# Mutating a minibinder against a TlpA family protein

The surface that the binder covered was built mostly from loops: an exposed tryptophan and a nearby phenylalanine, a stretch rich in isoleucine, alanine and proline, and the edge of an adjoining sheet. It offered both nonpolar side chains and backbone groups available for hydrogen bonding. It belonged to a TlpA disulfide reductase family protein from Dasania, and the sequence used may be one domain of that protein.

Target sequence: MIIRLSLALLLAASLSACEQASNSAKTATANTDFSAYQGQWLFINYWASWCKPCIEEIPELNHFAQQQAGKAQVFAVNFDGLQGAALQQQAQKFAINYHVLEQDPAPSLNHAIPIALPTTYVYNPQGKLHKTLLGPQTIASLQAAMQ

Starting binder, a helical minibinder of 90 residues: DYYDLSEDEAYELFYKNNMKKLDKLEKSDPEAYEENLIERLLQVFEIFEMYENGESDSYAPQLYILFKFLDAVKEKKPEILEKVEEIRNQ

Computed backbone of the complex, before any changes:
Amino acid sequence: MIIRLSLALLLAASLSACEQASNSAKTATANTDFSAYQGQWLFINYWASWCKPCIEEIPELNHFAQQQAGKAQVFAVNFDGLQGAALQQQAQKFAINYHVLEQDPAPSLNHAIPIALPTTYVYNPQGKLHKTLLGPQTIASLQAAMQ
Amino acid sequence: DYYDLSEDEAYELFYKNNMKKLDKLEKSDPEAYEENLIERLLQVFEIFEMYENGESDSYAPQLYILFKFLDAVKEKKPEILEKVEEIRNQ
């Protein structure tokens, strides 16, 4: 009876090794650790699926993130607190191609919970809050925020 | 949940959840709560200015909740509203 409990522990150890190699570029959300992006601009965009202007700006954010790869990083924060498969399904539905965070980084980055959507917090390469962008943005306004 | 709600109902629920987060912050970290209120009020006034200047109508469905927030701060923490007015006049 006692010997059968020890086999379950050995099976759990083999599963953890397979997940370290997956899609880290699109899912840097697991631990709101931005140290990998030190020296880059951070754009923290708050959105929700029911927020029409949030959805309308997604193509501009996608294009900006692609154009500025290596200089700036864009992160989506779902205000409704969606996580896991539900979050990924919504991000895929609306074609979000930048980083999707599962946790609100506000406690770690020290900005206010936004009062309106969409809102984008811009952090400079030194990790300080540089600008708060209110409302839907364009590639031009996103670029201008790095001045 | 938001998925079956009208746009107006979704913004009402958004405001309610926003205020719940703020109430929790007041209990756990009063200093961060005050900083949050100041930053949110600055955002509200900036949105009002954008709307008045014709810069965007994307916040039109949300103006109602911004007035509710402003009224709530005026009633509960009028001294913080005064601090924000001083900041805006610098």

At the start, the binder's first helix lay against target Trp50 and Phe79, its second reached target Tyr121 and Leu134, and its first three helices all met the target loop running from Ala112 to Pro118. Each variant below carried one binder mutation and was compared with the current lead, the best design up to that point. All structures and effects on binding were computed predictions, and none was measured.

## 1. Lys21Arg

Lys21Arg, in the binder's first helix, gave a better predicted binder and became the current lead. Lysine had rested against target Ile113. Arginine kept that contact and added a salt bridge to target Asp104, while binder Ile47 lost touch with target Leu134. Arginine's longer reach and broad, charged tip may have suited a spot with a nonpolar side chain close by and an acidic one beyond.

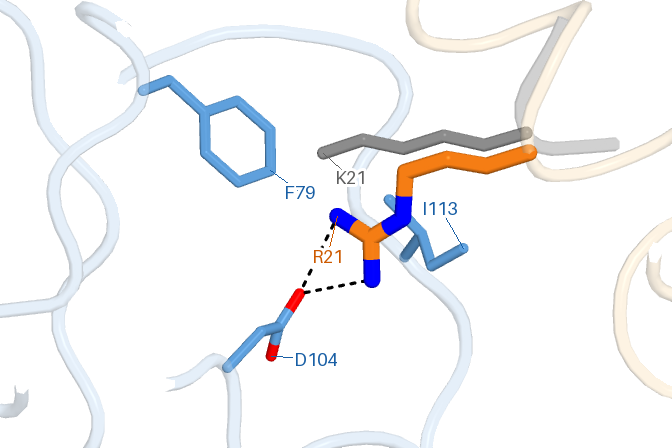
Lys21Arg beside target Phe79, Asp104 and Ile113, with the old side chain in gray, the new one in orange and target residues in blue. Each close-up shows one of several predicted models, with close polar atoms joined by dashes; the discussion ignores those that don't recur across predictions.

## 2. Arg21Met

At the same position, Arg21Met was predicted to diminish binding. Methionine still met target Ile113 but, being uncharged, could not pair with target Asp104. Binder Phe14 also lost its contact with target Ala116. A flexible nonpolar chain apparently supplied only part of what arginine had offered, so arginine stayed.

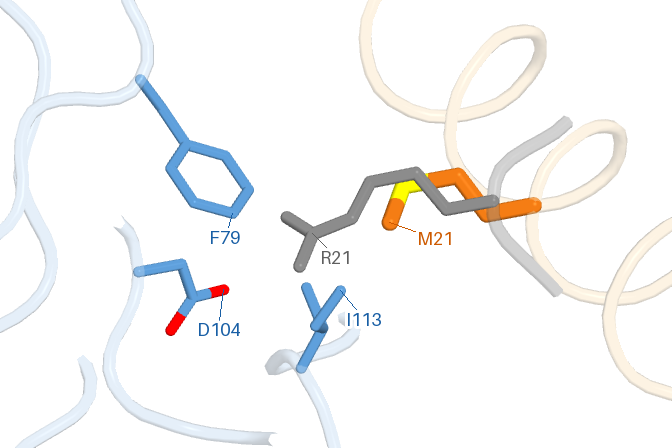
Arg21Met with target Phe79, Asp104 and Ile113.

## 3. Gln62Tyr

With Gln62Tyr, in the third helix, the modelled interface deteriorated. Glutamine had touched target Ala116 and hydrogen-bonded to the backbone of target Leu117. Tyrosine did both and also leaned against Leu117. Elsewhere, binder Asn18 gained contact with target Phe79, and binder Tyr59 formed a hydrogen bond to target Thr119. These gains did not explain the outcome, and glutamine was kept.

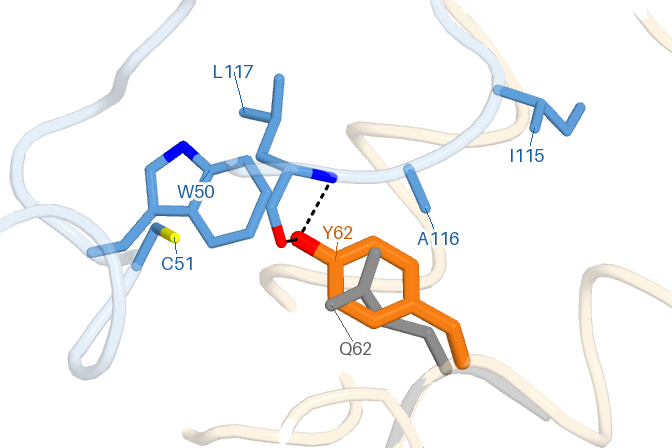
Gln62Tyr near target Trp50, Cys51, Ile115, Ala116 and Leu117, with the old binder laid onto the new pose.

## 4. Ala10Met

Ala10Met, in the first helix, made a poorer predicted binder and was dropped. Both side chains touched target Trp50. With methionine, binder Tyr2 lost contact with target Asp80, while binder Asn18 picked up target Phe79. A methyl group may have been enough beside the tryptophan ring, with the longer chain nudging this end of the binder aside.

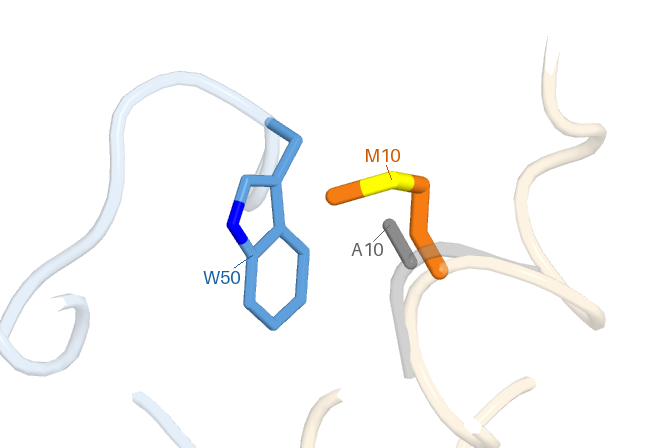
Ala10Met next to target Trp50.

## 5. Ile65Leu

Ile65Leu, in the third helix, left predicted binding about the same. Isoleucine had only grazed target Ile115, and leucine made no consistent contact with the target. Exchanging two similar nonpolar residues at the fringe of the interface probably put little at stake. The current lead kept isoleucine.

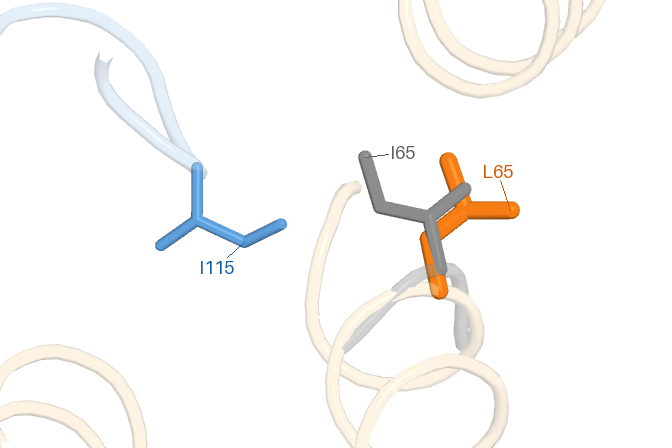
Ile65Leu near target Ile115.

## 6. Phe69Met

One turn further along that helix, Phe69Met was predicted to diminish binding sharply. Methionine touched target Ile115 just as phenylalanine had, but binder Asn36 lost its hydrogen bond to the backbone of target Ile113. The contacts alone hardly accounted for so large an effect. Possibly the rigid ring, which was retained, covered Ile115 or braced the binder's helices better than a flexible chain could.

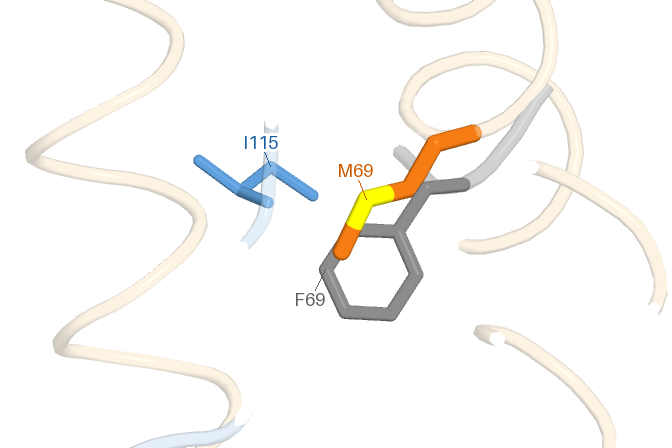
Phe69Met against target Ile115.

## 7. Glu39Gln

The modelled interface was essentially unchanged by Glu39Gln, in the second helix. Glutamate had lain against target His111 and Ala112 and hydrogen-bonded to the Ala112 backbone. Glutamine preserved all of this and added a hydrogen bond to the backbone of target Asn110. The negative charge therefore seemed dispensable when length and polarity were maintained. With no clear gain, glutamate remained.

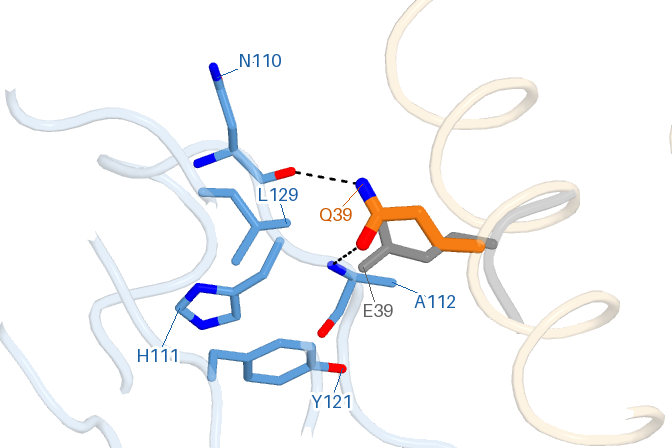
Glu39Gln among target Asn110, His111, Ala112, Tyr121 and Leu129.

## 8. Arg40Lys

Arg40Lys, at the next position, was neither a better nor a poorer predicted binder, and was not adopted. Arginine had touched target Ile113 and Ile115 and donated a hydrogen bond to the Ile113 backbone. Lysine kept that bond and the Ile115 contact but no longer nestled against Ile113. Binder Asn36 lost its own bond to the Ile113 backbone, suggesting that this bond could go at little cost.

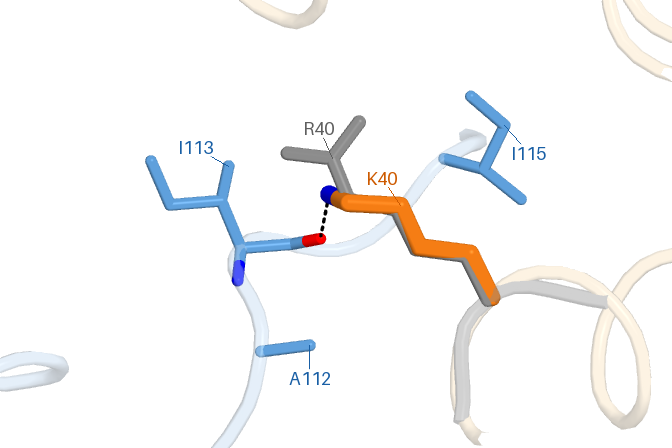
Arg40Lys with target Ala112, Ile113 and Ile115.

## 9. Phe14Leu

The modelled interface deteriorated markedly with Phe14Leu, in the first helix. Phenylalanine had sat among target Trp50, Phe79, Ile115, Ala116 and Leu117, whereas leucine reached only Phe79 and Leu117. The hydrogen bond from binder Asn36 to target Ile113 also disappeared. Leucine was probably too small to span this nonpolar hollow, and phenylalanine stayed.

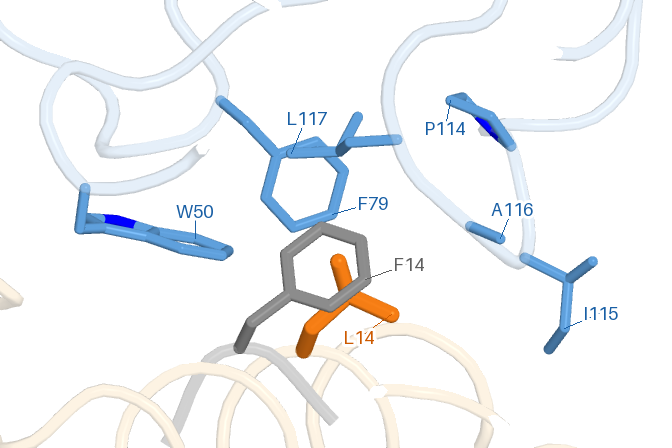
Phe14Leu surrounded by target Trp50, Phe79, Pro114, Ile115, Ala116 and Leu117.

## 10. Tyr59Leu

Tyr59Leu, in the loop before the third helix, had little effect on predicted binding. Tyrosine had touched target Ala116, Leu117, Leu134 and Gly135, and hydrogen-bonded to the backbones of target Pro118 and Gly135. Leucine merely touched Gly135, although binder Ile47 regained target Leu134. Tyrosine remained in the current lead, but its extensive contacts seemed to matter less than their appearance suggested.

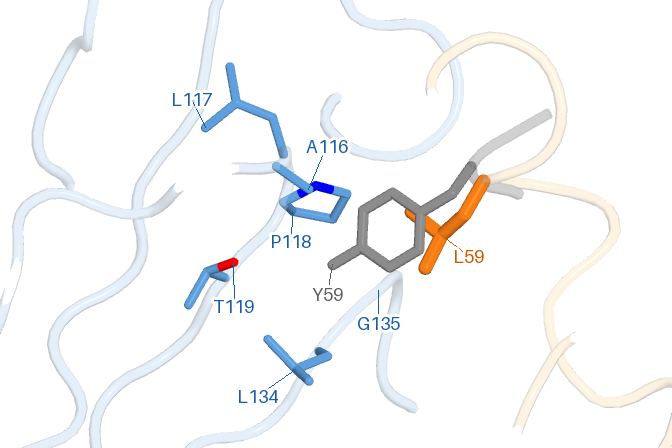
Tyr59Leu near target Ala116, Leu117, Pro118, Thr119, Leu134 and Gly135.

## 11. Asn36Met

Asn36Met, in the second helix, yielded a much poorer predicted binder and was set aside. Asparagine had touched target Ala112 and hydrogen-bonded to the backbone of target Ile113. Methionine lay against both residues without the bond. Because Arg40Lys had shed the same bond harmlessly, the likelier problem was placing a longer, nonpolar side chain against the loop's polar backbone.

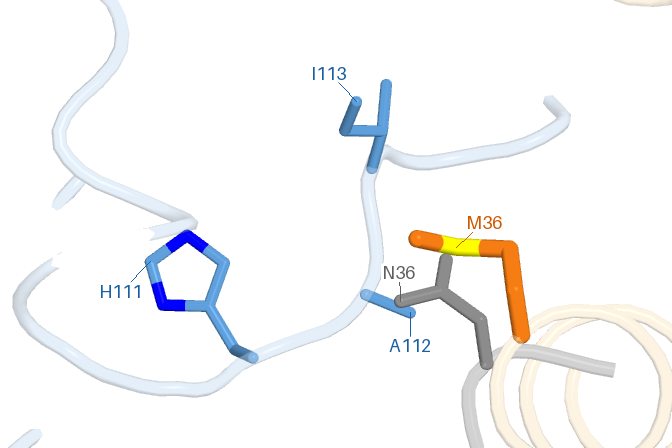
Asn36Met beside target His111, Ala112 and Ile113.

## 12. Glu39Asp

Shortening a second-helix side chain through Glu39Asp was predicted to diminish binding. Aspartate only brushed target Ala112, losing glutamate's hydrogen bond to that backbone and its contact with target His111. Glutamine had kept the length without the charge and was tolerated, while aspartate kept the charge without the length and was not. Reach thus appeared to matter more, and glutamate was retained.

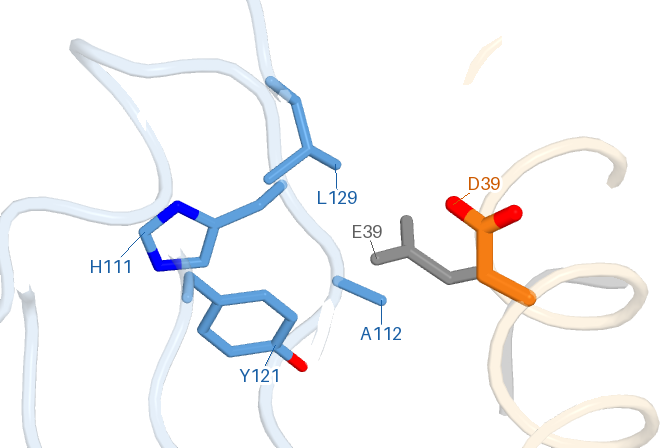
Glu39Asp with target His111, Ala112, Tyr121 and Leu129.

## 13. Gln62Leu

Gln62Leu, in the third helix, gave a far poorer predicted binder and was discarded. The variant could not be placed on the target with confidence, so its contacts could not be interpreted. Leucine's side chain cannot make glutamine's hydrogen bond to the backbone of target Leu117, which may have contributed. Tyrosine had kept such a bond and still fallen short, so shape probably counted too.

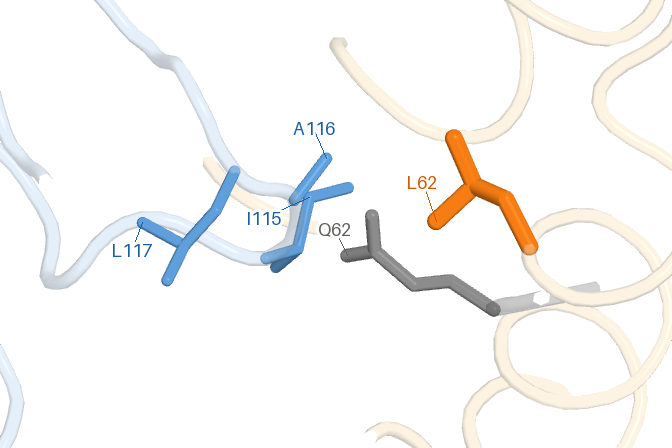
Gln62Leu near target Ile115, Ala116 and Leu117.

## 14. Phe14Met

Back in the first helix, the modelled interface deteriorated with Phe14Met. Methionine reached target Trp50, Phe79 and Leu117 but missed Ile115 and Ala116. The salt bridge from binder Arg21 to target Asp104 was lost, as was the hydrogen bond from binder Asn36 to target Ile113. Retaining Trp50 may explain why methionine cost less than leucine, but neither matched the aromatic ring, which stayed.

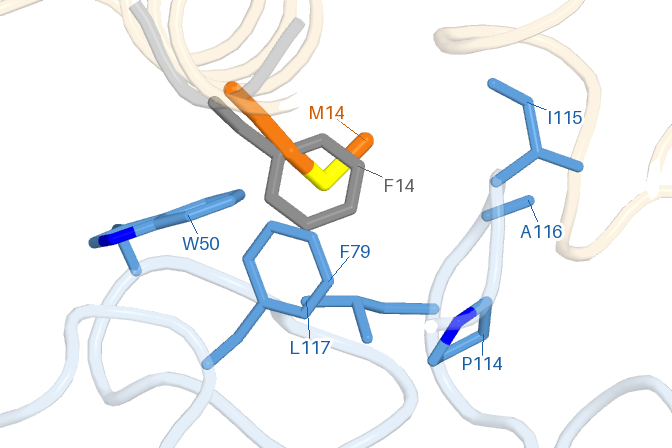
Phe14Met among target Trp50, Phe79, Pro114, Ile115, Ala116 and Leu117.

## 15. Asn18Phe

Asn18Phe, also in the first helix, was predicted to diminish binding greatly. Asparagine had hydrogen-bonded to the backbone of target Pro114, and phenylalanine instead pressed against target Ile113, Pro114 and Ile115. Binder Arg40 gained contact with target Ala112, but binder Gln43 lost its hydrogen bond to target Tyr121 and binder Tyr59 left target Leu117. The bulky ring may have shifted the binder on the loop. Asparagine was kept.

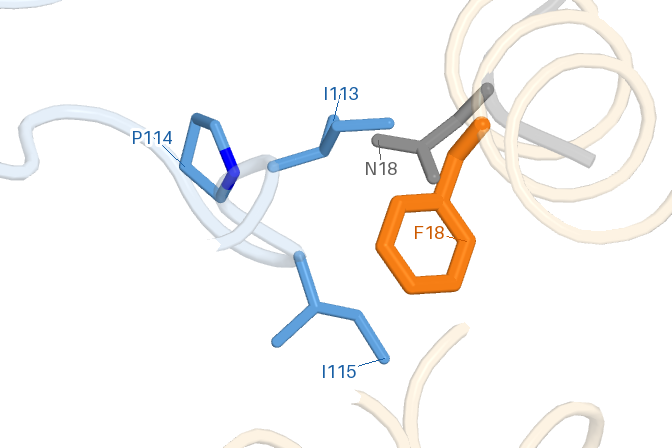
Asn18Phe against target Ile113, Pro114 and Ile115.

## 16. Arg40Leu

Arg40Leu, in the second helix, was predicted to boost binding and became the current lead. Leucine gave up arginine's contact and backbone hydrogen bond with target Ile113, kept target Ile115, and added target Ala112 and Pro114. Binder Gln43 gained contact with target Thr132, while binder Gln62 lost target Ala116. A compact hydrophobic residue seemed to fit this nonpolar stretch better than either long, charged one.

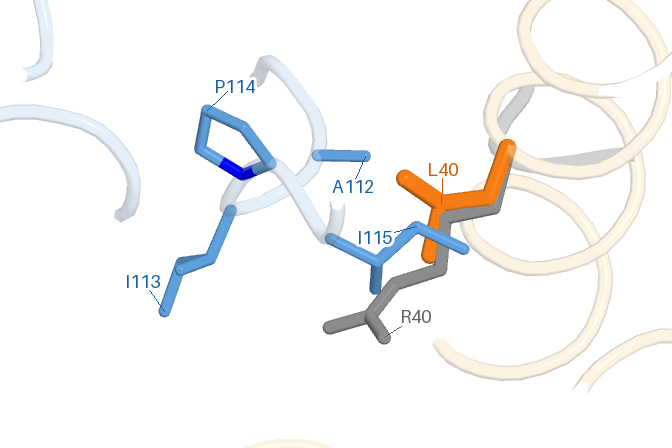
Arg40Leu with target Ala112, Ile113, Pro114 and Ile115.

## 17. Tyr59His

Predicted binding held roughly steady with Tyr59His, in the loop before the third helix. Histidine touched only target Leu134, giving up tyrosine's other contacts and its hydrogen bonds to the backbones of target Pro118 and Gly135. As with leucine, the contacts did not explain the tolerance, and the position appeared permissive. The current lead kept tyrosine.

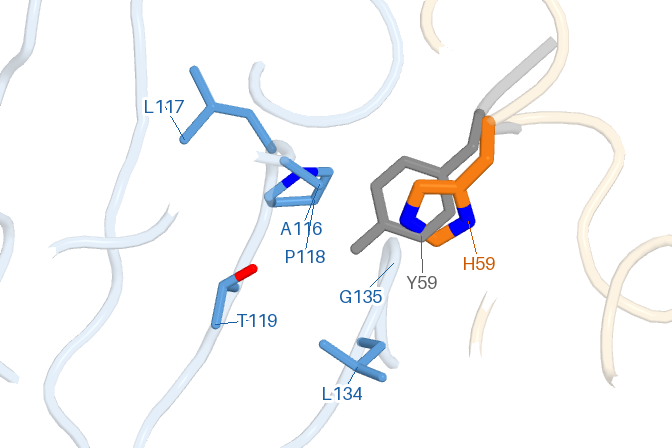
Tyr59His near target Ala116, Leu117, Pro118, Thr119, Leu134 and Gly135.

## 18. Arg21Phe

Arg21Phe, in the first helix, was a poorer predicted binder, so arginine remained. Both residues touched target Ile113. Binder Gln43 lost target Thr132, and binder Gln62 regained target Ala116. The current lead no longer showed the salt bridge to target Asp104, so its loss could not be the explanation. Arginine's charge may still have helped at a distance, or a nonpolar residue may have been too exposed here.

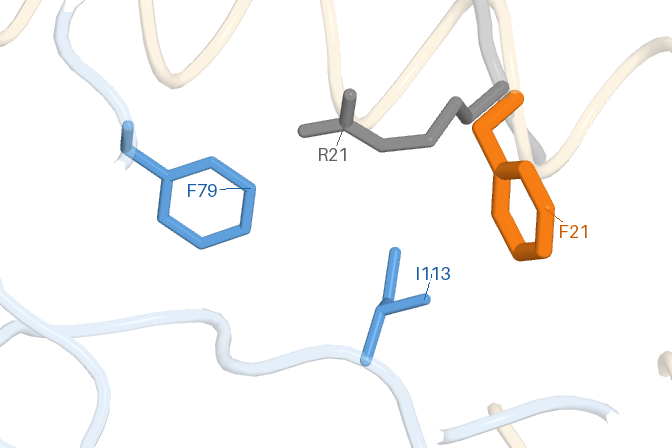
Arg21Phe beside target Phe79 and Ile113.

## The resulting design

The best design overall was Lys21Arg+Arg40Leu. It was a far better predicted binder than the starting sequence, and its interface was modelled with confidence.

Final sequence: DYYDLSEDEAYELFYKNNMKRLDKLEKSDPEAYEENLIELLLQVFEIFEMYENGESDSYAPQLYILFKFLDAVKEKKPEILEKVEEIRNQ

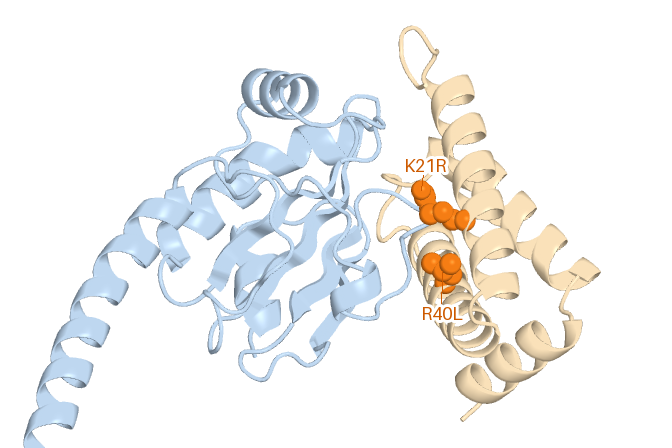
The final complex, with the target in pale blue, the binder in pale orange and the side chains that differ from the start as orange spheres.

## What this target wants from a binder

The predictions favored nonpolar side chains of the right shape around target Ile115. Binder Phe14 linked that residue to target Trp50, Phe79 and Leu117, while binder Phe69 and Leu40 also covered it. Both phenylalanines outperformed every non-aromatic replacement tried, and leucine was preferred to arginine at position 40.

Along the target loop's backbone, the predictions favored polar residues of suitable length: asparagine at binder positions 18 and 36, glutamate or glutamine at 39, and glutamine at 62. Neither asparagine kept a steady hydrogen bond to the target in the final model, so their small size may have mattered as much as their bonding. Arginine was preferred at binder position 21 and alanine at 10, while 59 and 65 tolerated the changes tried.

The changes to avoid, by these predictions, were giving up either aromatic ring, shortening position 39, enlarging position 10, putting tyrosine at 62, and placing hydrophobic residues at 18, 21, 36 or 62, even where they added contact with the target.